# Fitting a minibinder to the oily flank of an alkaline ceramidase

How does a small helical protein grip a surface made mostly of hydrocarbon? This site on the alkaline ceramidase of Emiliania huxleyi is a stretch of leucine-rich helices, with positive charges at one end and few polar groups elsewhere. Such a surface offers plenty to bury but little to hold a partner in register.

Target sequence: MPWEGSACRSPAAGLSGACYALPALVAPGVLEPALWLTTAFLSCMADYVHISHDSAFHGLDRCWATLMLLRCSLLFGARLDPSFFLLALVPLGCFVKGRDAKLLPDPSGWVFWHTLWHCSGGLVVTLGVWMLYRAPAEAAASGLHIG

Starting binder, 73 residues: MRRRRDDDDDDDDDDLAFDNFQLTVMIAFIMIMLEAILKKIKDESSDDDYANNPLVKFLQPVLEPFRAWLAEQ

This is the structural model for those sequences.
């Protein structure tokens, strides 16, 4: 990146990683909420508190995010209708735009697309987790067909 | 002035590598699932109904860059 990490410190880009905590509101048990809270924590540490590349949080966030991406892709792919992945085009597009914006001299493009990456990704995974666990349970409780 | 330029160069290479891997994972899974949707529509449609389907018209241009990215990796 042509700019220093502190030049792109922004509450929008850095703290929007808290959107990865949203699936914890709809997930059952302890494990799923813990995974998403860890994801949100590492994202905020890497993207706001330690936005510079000289922190262990940056490496931890990247490794953890990769493992969560693989886990969620496999879980959503195995359990949900393939049309769910139409929604995933939105965070994918934001990710690509953010990646390309790293090549620009002005960090404002990265701030915008990275914020949208966090928000759209957080909402999509929240829907995915809800569809996996809460929607079937709520349908059963209301007497609706279990799908 | 607290600049660590030599360390930043190594971190930039690692950052790009992780971005490319995450992008590849997302594209591979999305492509597999969207191709499955297109195949189902094709199997259930005549050639004209398939070609005029709004979802097919949207997805085909989307999948082309995805195929190119995966071939490059």
């Amino acid at each position: 990146m042509p700019w220093e990490g502190s030049a792109c410190r922004s509450p929008a880009a850095g703290l929007s990683g808290a959107c990865y905590a949203l699936p914890a509101l709809v997930a059952p048990g302890v494990l799923e909420p813990a995974l998403w809270l860890t994801t949100a924590f590492l994202s905020c540490m890497a993207d706001y508190v330690h936005i510079s590349h000289d922190s262990a949080f940056h490496g931890l966030d990247r490794c953890w995010a990769t493992l969560m991406l693989l886990r969620c892709s496999l879980l959503f792919g195995a359990r949900l209708d393939p049309s769910f992945f139409l929604l995933a085009l939105v965070p994918l597009g934001c990710f690509v735009k953010g990646r390309d914006a790293k090549l620009l001299p002005d960090p404002s493009g990265w701030v915008f697309w990275h914020t949208l990456w966090h928000c759209s990704g957080g909402l999509v995974v929240t829907l995915g987790v809800w569809m996996l666990y809460r929607a079937p349970a709520e349908a059963a409780a209301s007497g609706l067909h279990i799908g | 002035m607290r600049r660590r330029r030599d360390d930043d160069d190594d971190d930039d290479d690692d950052d790009l590598a992780f971005d490319n891997f995450q992008l590849t994972v997302m594209i591979a899974f999305i492509m597999i699932m969207l191709e499955a949707i297109l195949k189902k529509i094709k199997d259930e449609s005549s050639d004209d109904d398939y070609a005029n389907n709004p979802l097919v018209k949207f997805l085909q241009p989307v999948l082309e860059p995805f195929r190119a990215w995966l071939a490059e990796q």

All structures and binding outcomes here come from computer prediction, not from measurement.

The binder's first helix lies along the site. Its D15 and D19 meet the target's positive charges, while its nonpolar middle covers target residues including L69, L92 and F95. From the third helix, binder F58 and F66 reach target L89. Each design mutates the best one so far, the working design, and is compared with it.

## D11A

D11A is predicted to improve binding. Binder D11, early in the first helix, only grazes target H53, and alanine makes no lasting contact. The contacts do not explain the gain, though alanine may steady the helix or ease repulsion within a long run of aspartates. This becomes the working design.

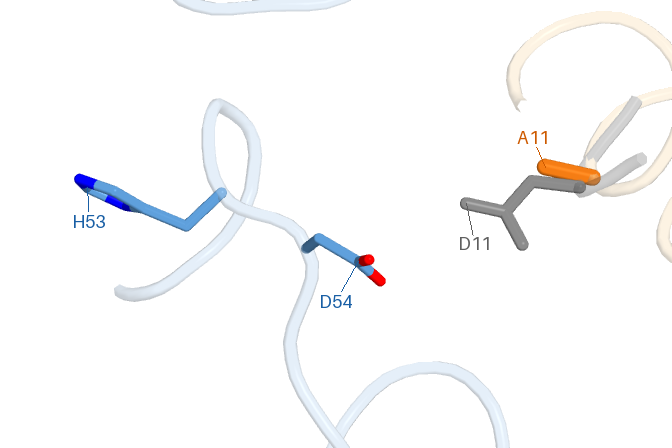
D11A near target H53 and D54, with the old side chain gray, the new one orange and target residues blue. Only one of the repeated predictions is pictured each time, with dashes for its possible hydrogen bonds; the text follows the consensus of the predictions, so the two can differ.

## M26Y

The prediction for M26Y is weaker binding. At the center of the interface, the binder's methionine nestles among target L69, L92, F95 and W117. Tyrosine loses F95, reaches A88 and P91, and hydrogen bonds to the backbone of A88 and L92. Despite these additions, a flexible chain probably fits the hollow better than a rigid ring with a polar tip. M26 stays.

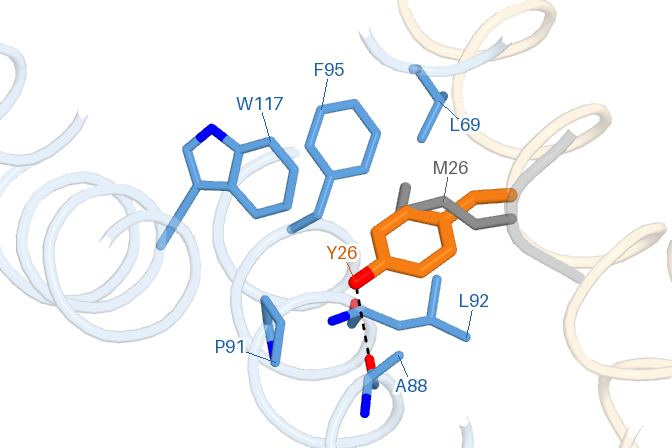
M26Y among target L69, A88, P91, L92, F95 and W117.

## M33Q

M33Q is predicted to be helpful. Farther along the first helix, methionine touches target G77, P82 and F85, and glutamine keeps the latter two. Binder L34 gains target F85, while binder V62 replaces F66 against L89. No new hydrogen bond appears, so the benefit may come from this repacking, or from an amide suiting the edge of the patch. Q33 joins A11 in the working design.

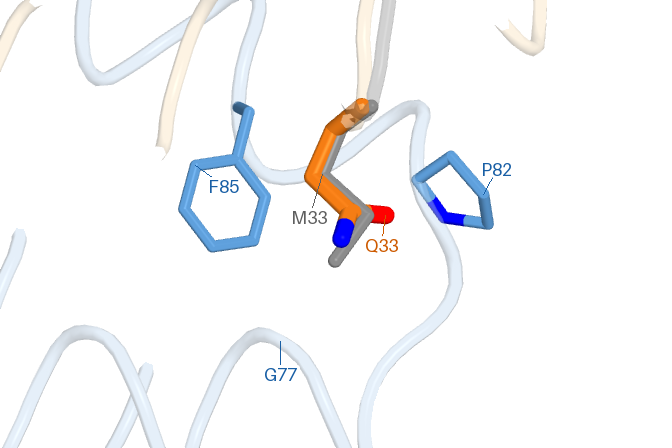
M33Q beside target G77, P82 and F85.

## F18W and L34F

Together, F18W and L34F are predicted to strengthen binding. Binder W18 keeps phenylalanine's contacts with target R62 and C63 and extends to T66. Binder F34 covers the same F85, L86 and L89 as leucine did. In the third helix, F58 and F66 regain target L89, while L59 and V62 lose their contacts. Larger rings plausibly fill both spots more fully, but neither mutation can be credited alone. Both are carried forward.

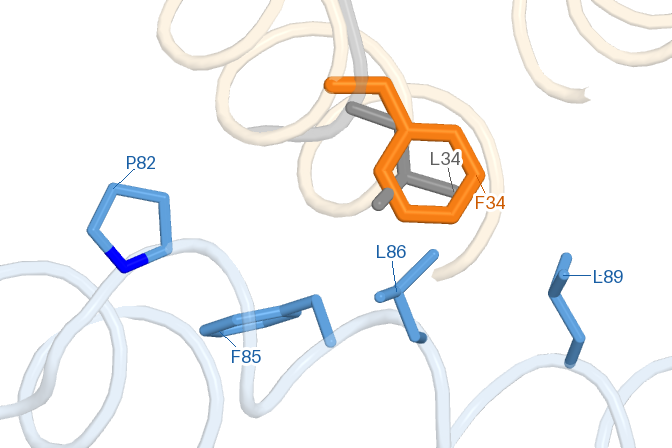
L34F with target P82, F85, L86 and L89.

## D12E and A36R

This pair, D12E with A36R, is predicted to impair binding. Binder position 12 gives up its hydrogen bond to the backbone of target M1. At 36, where alanine hardly reaches P82, arginine lies against it and hydrogen bonds to the backbone of G77. The binder shifts, its K40 forms a salt bridge with target D81, and its F66 leaves L89 and L92. The new polar links may not repay the lost nonpolar packing. Neither mutation is kept.

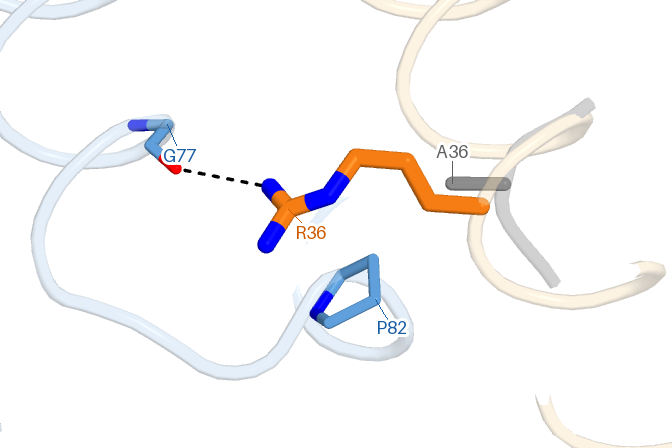
A36R next to target G77 and P82.

## D12E and N20D

Combining D12E with N20D is predicted to be harmful. Here binder E12 retains the backbone hydrogen bond and rests against target M1, while D20 turns asparagine's hydrogen bond with target R99 into a salt bridge. That looks attractive, but the binder again moves, with its A36 and I37 gaining contacts around target P82 to L86 as F66 loses L89 and L92. The working design is unchanged.

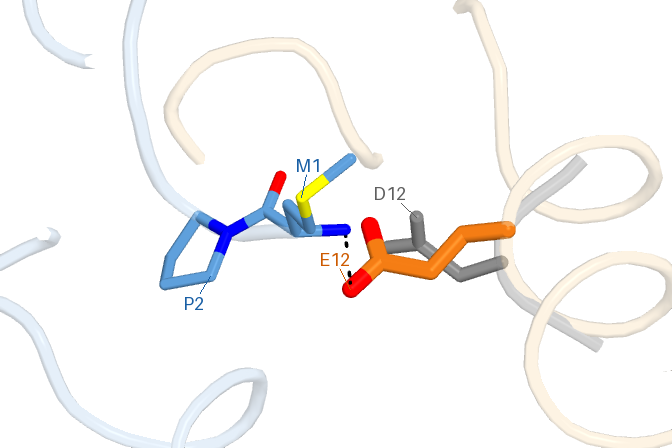
D12E beside target M1 and P2.

## I30S

I30S is predicted to weaken binding. The binder's isoleucine sits against target A88 and L92, whereas serine only brushes F85 and L92. Binder I27 also loses L92, and F66 loses both its leucines. A small hydroxyl side chain probably leaves a gap in this oily region, with no partner to compensate. I30 is retained.

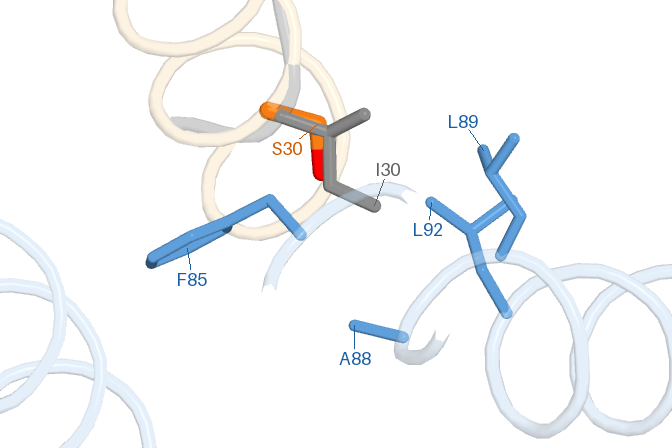
I30S facing target F85, A88, L89 and L92.

## N20D and D43A

Binding is predicted to suffer with N20D and D43A. Binder D20 again forms a salt bridge with target R99, and F66 again comes away from L89 and L92. Position 43 has no stable target contact in either form. Suspicion falls on N20D, common to both weakened designs, perhaps because it crowds more charge beside binder D15 and D19. It is never tested alone, however. Both mutations are dropped.

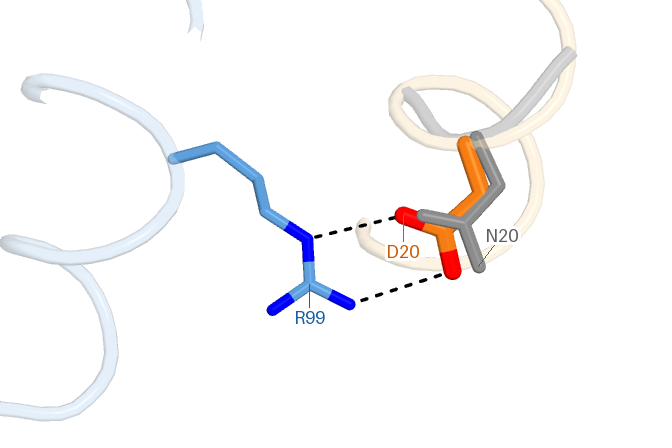
N20D with target R99.

## V25I and F29T

V25I with F29T is predicted to be harmless, though it brings no gain. Binder I25 touches target L69 and L70 just as valine does. At 29, the ring lying across S73 and L74 gives way to a threonine that hydrogen bonds to S73 and touches F85. The polar contact may offset the lost ring surface. The working design keeps V25 and F29.

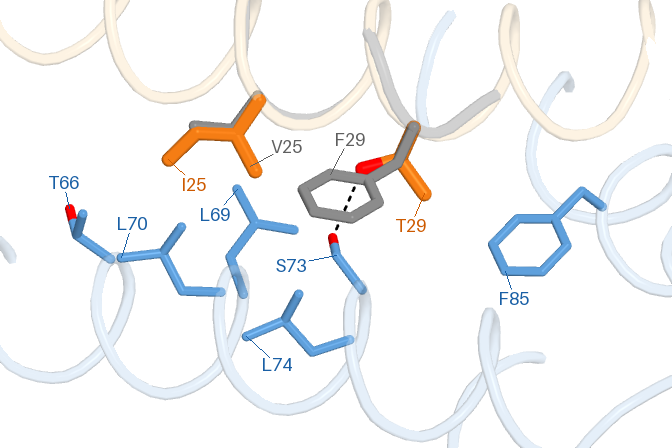
V25I and F29T with target T66, L69, L70, S73, L74 and F85.

## Q22S

Shortening the side chain with Q22S is predicted to impair binding. The binder's glutamine hydrogen bonds to target T66 and leans on L69. Serine does neither, touching F95 instead as the binder shifts. Glutamine seems to have the reach to meet one of the few polar groups here, which could fix the helix in register. Q22 stays.

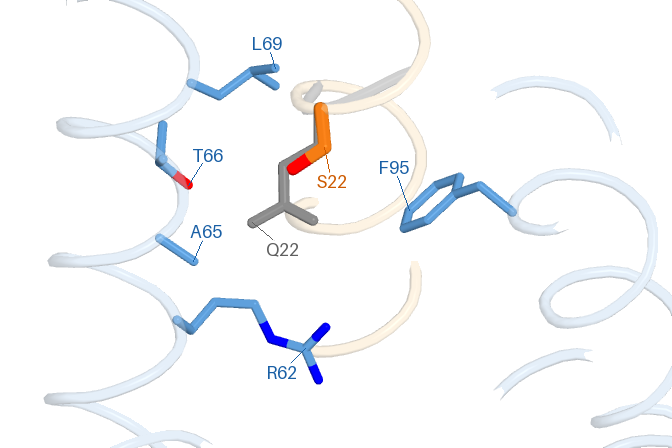
Q22S amid target R62, A65, T66, L69 and F95.

## V25I

On its own, V25I is predicted to leave binding about the same. Both branched side chains contact target L69 and L70, and the extra carbon finds no new partner. This also suggests that F29T was tolerated in the earlier pair, with no large effect masked. Valine remains.

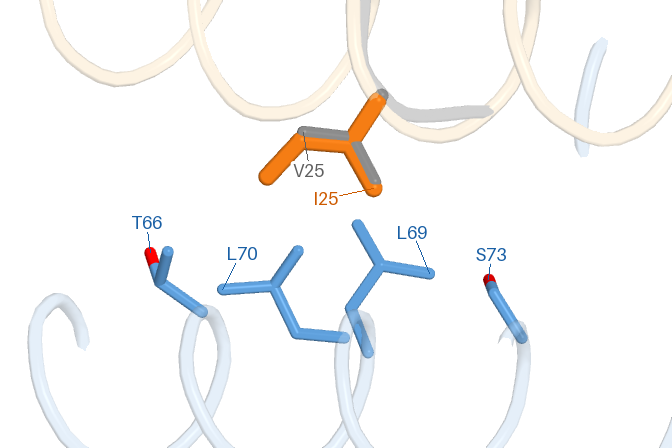
V25I near target T66, L69, L70 and S73.

## L23F

L23F is predicted to be harmful. The binder's leucine rests on target F95 and V96, while phenylalanine keeps V96 but trades F95 for L92. Binder I27 and F66 both lose L92, and F66 loses L89 too. The ring appears to intrude on space its neighbors were using, so L23 is kept.

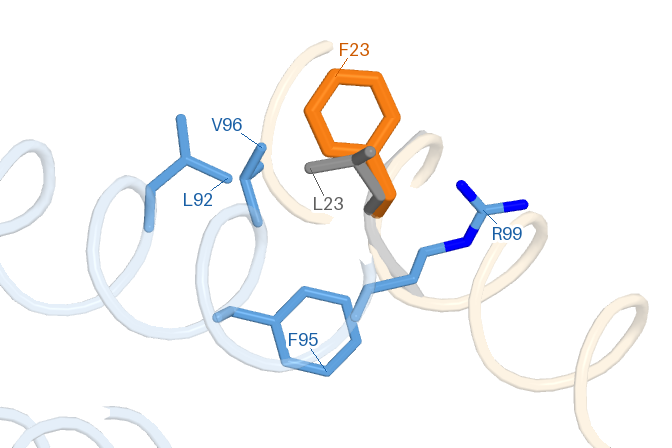
L23F against target L92, F95, V96 and R99.

## N20W and Q33L

N20W with Q33L is predicted to weaken binding severely. Beforehand, binder N20 hydrogen bonds to target R99, and Q33 touches P82 and F85. Afterward, the binder cannot be placed with any certainty, so there are no new contacts to interpret. Both mutations swap an amide for a hydrophobic group, and either or both could be responsible. They are discarded.

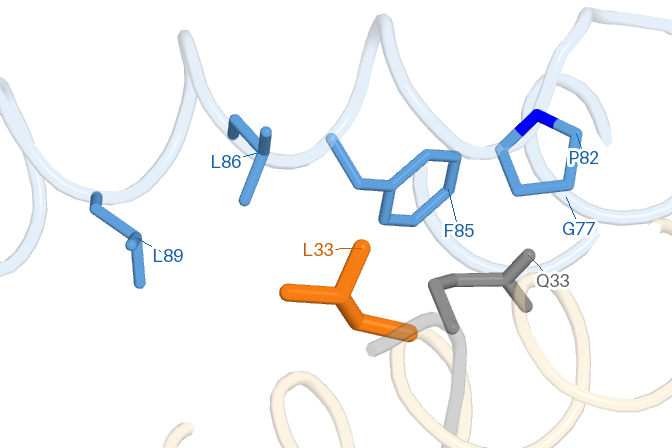
Q33L with target G77, P82, F85, L86 and L89.

## L55M and F66K

In the third helix, L55M and F66K together are predicted to impair binding. Binder L55 contacts target L86, and F66 contacts L89 and L92, but the replacements only skim these residues. A charged lysine is a poor chemical match for leucines, although the methionine may share the blame. The working design retains L55 and F66.

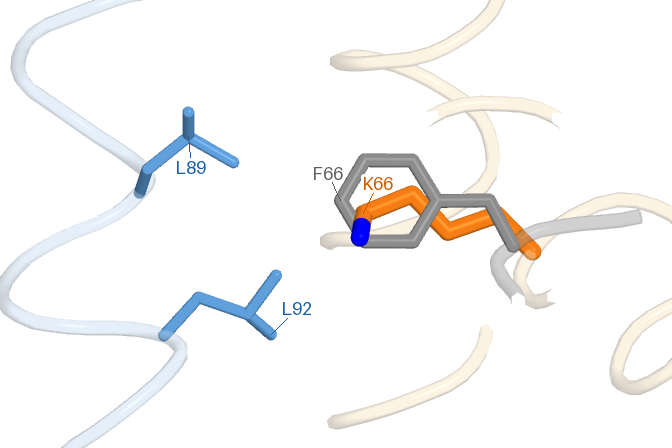
F66K opposite target L89 and L92.

## I30L

Little change in binding is predicted for I30L. Leucine keeps target A88 and exchanges L92 for F85, while binder F66 loses only L89. Set beside the serine result, this suggests that position 30 needs nonpolar bulk but is lenient about branching. Isoleucine stays.

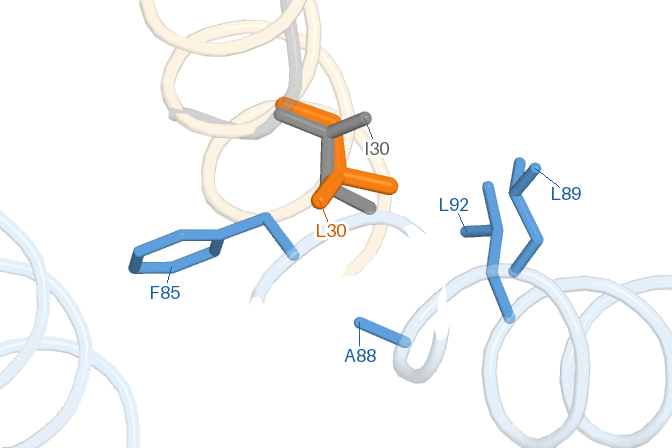
I30L among target F85, A88, L89 and L92.

## D12E

Alone, D12E is predicted to be harmless. The longer binder side chain loses the hydrogen bond to target M1 and only just reaches that residue, so the bond seems dispensable. This points to A36R and N20D as the likelier liabilities in the earlier pairs. With nothing gained, D12 remains.

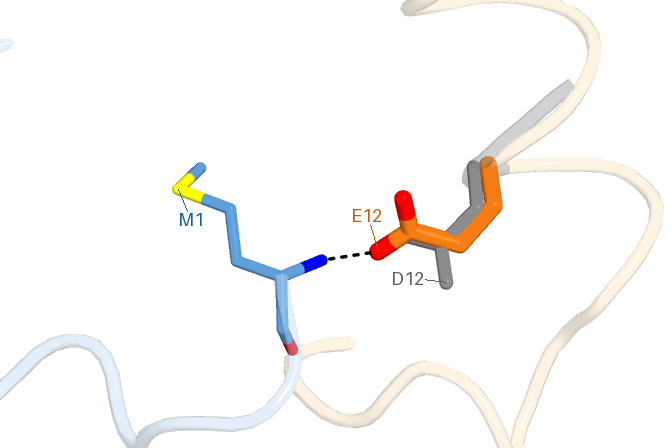
D12E near target M1.

## I27Q

I27Q is predicted to weaken binding. Glutamine still touches target L92, as isoleucine does, but binder F66 loses L89 and L92 while A36 and I37 gain contacts around P82 to L86. An amide in this nonpolar cluster may disturb how the binder's first and third helices meet the target together. It is not adopted.

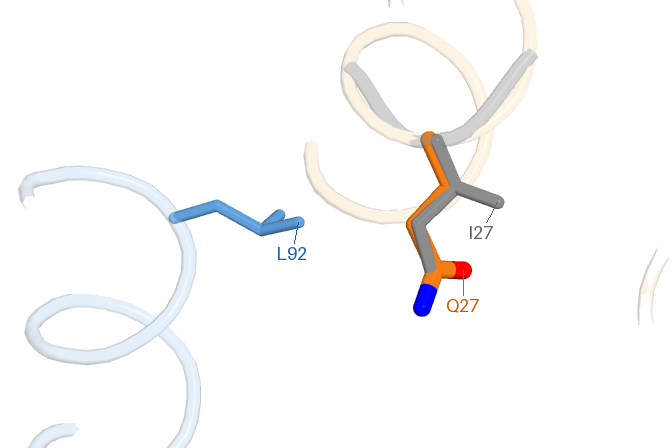
I27Q beside target L92.

## What the target asks of a binder

The best design overall carries D11A, F18W, M33Q and L34F. It is predicted to bind far better than the starting binder, with a confidently modelled interface.

Final binder: MRRRRDDDDDADDDDLAWDNFQLTVMIAFIMIQFEAILKKIKDESSDDDYANNPLVKFLQPVLEPFRAWLAEQ

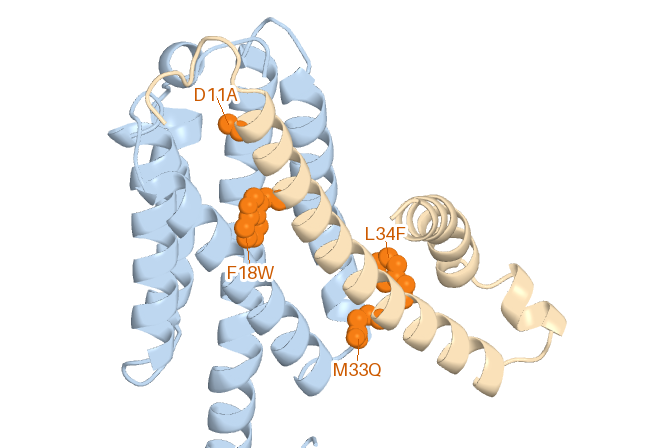
The final complex, with the target pale blue, the binder pale orange and side chains that differ from the start as orange spheres.

The predictions favor a closely fitted nonpolar center: binder L23 against target F95 and V96, flexible M26 reaching W117, I27 against L92, and isoleucine or leucine at 30. Aromatic rings are disfavored at 23 and 26, as are serine at 30 and glutamine at 27. Toward either end of this center, W18 and F34 are favored as a pair, while positions 12, 25 and 29 accept the substitutions tried.

The favored polar residues are neutral amides: Q22 reaching target T66, Q33 beside P82 and F85, and probably N20 at R99. Alanine is preferred to aspartate at 11. Binder D15 and D19 form salt bridges at the positive end of the site, though neither is tested by mutation.

Finally, the predictions favor keeping the third helix's nonpolar L55, F58 and F66 against target L86, L89 and L92. Many designs with weaker predicted binding pull F66 off both its leucines, even as they add salt bridges or hydrogen bonds elsewhere. Avoid trading that packing for a new polar contact.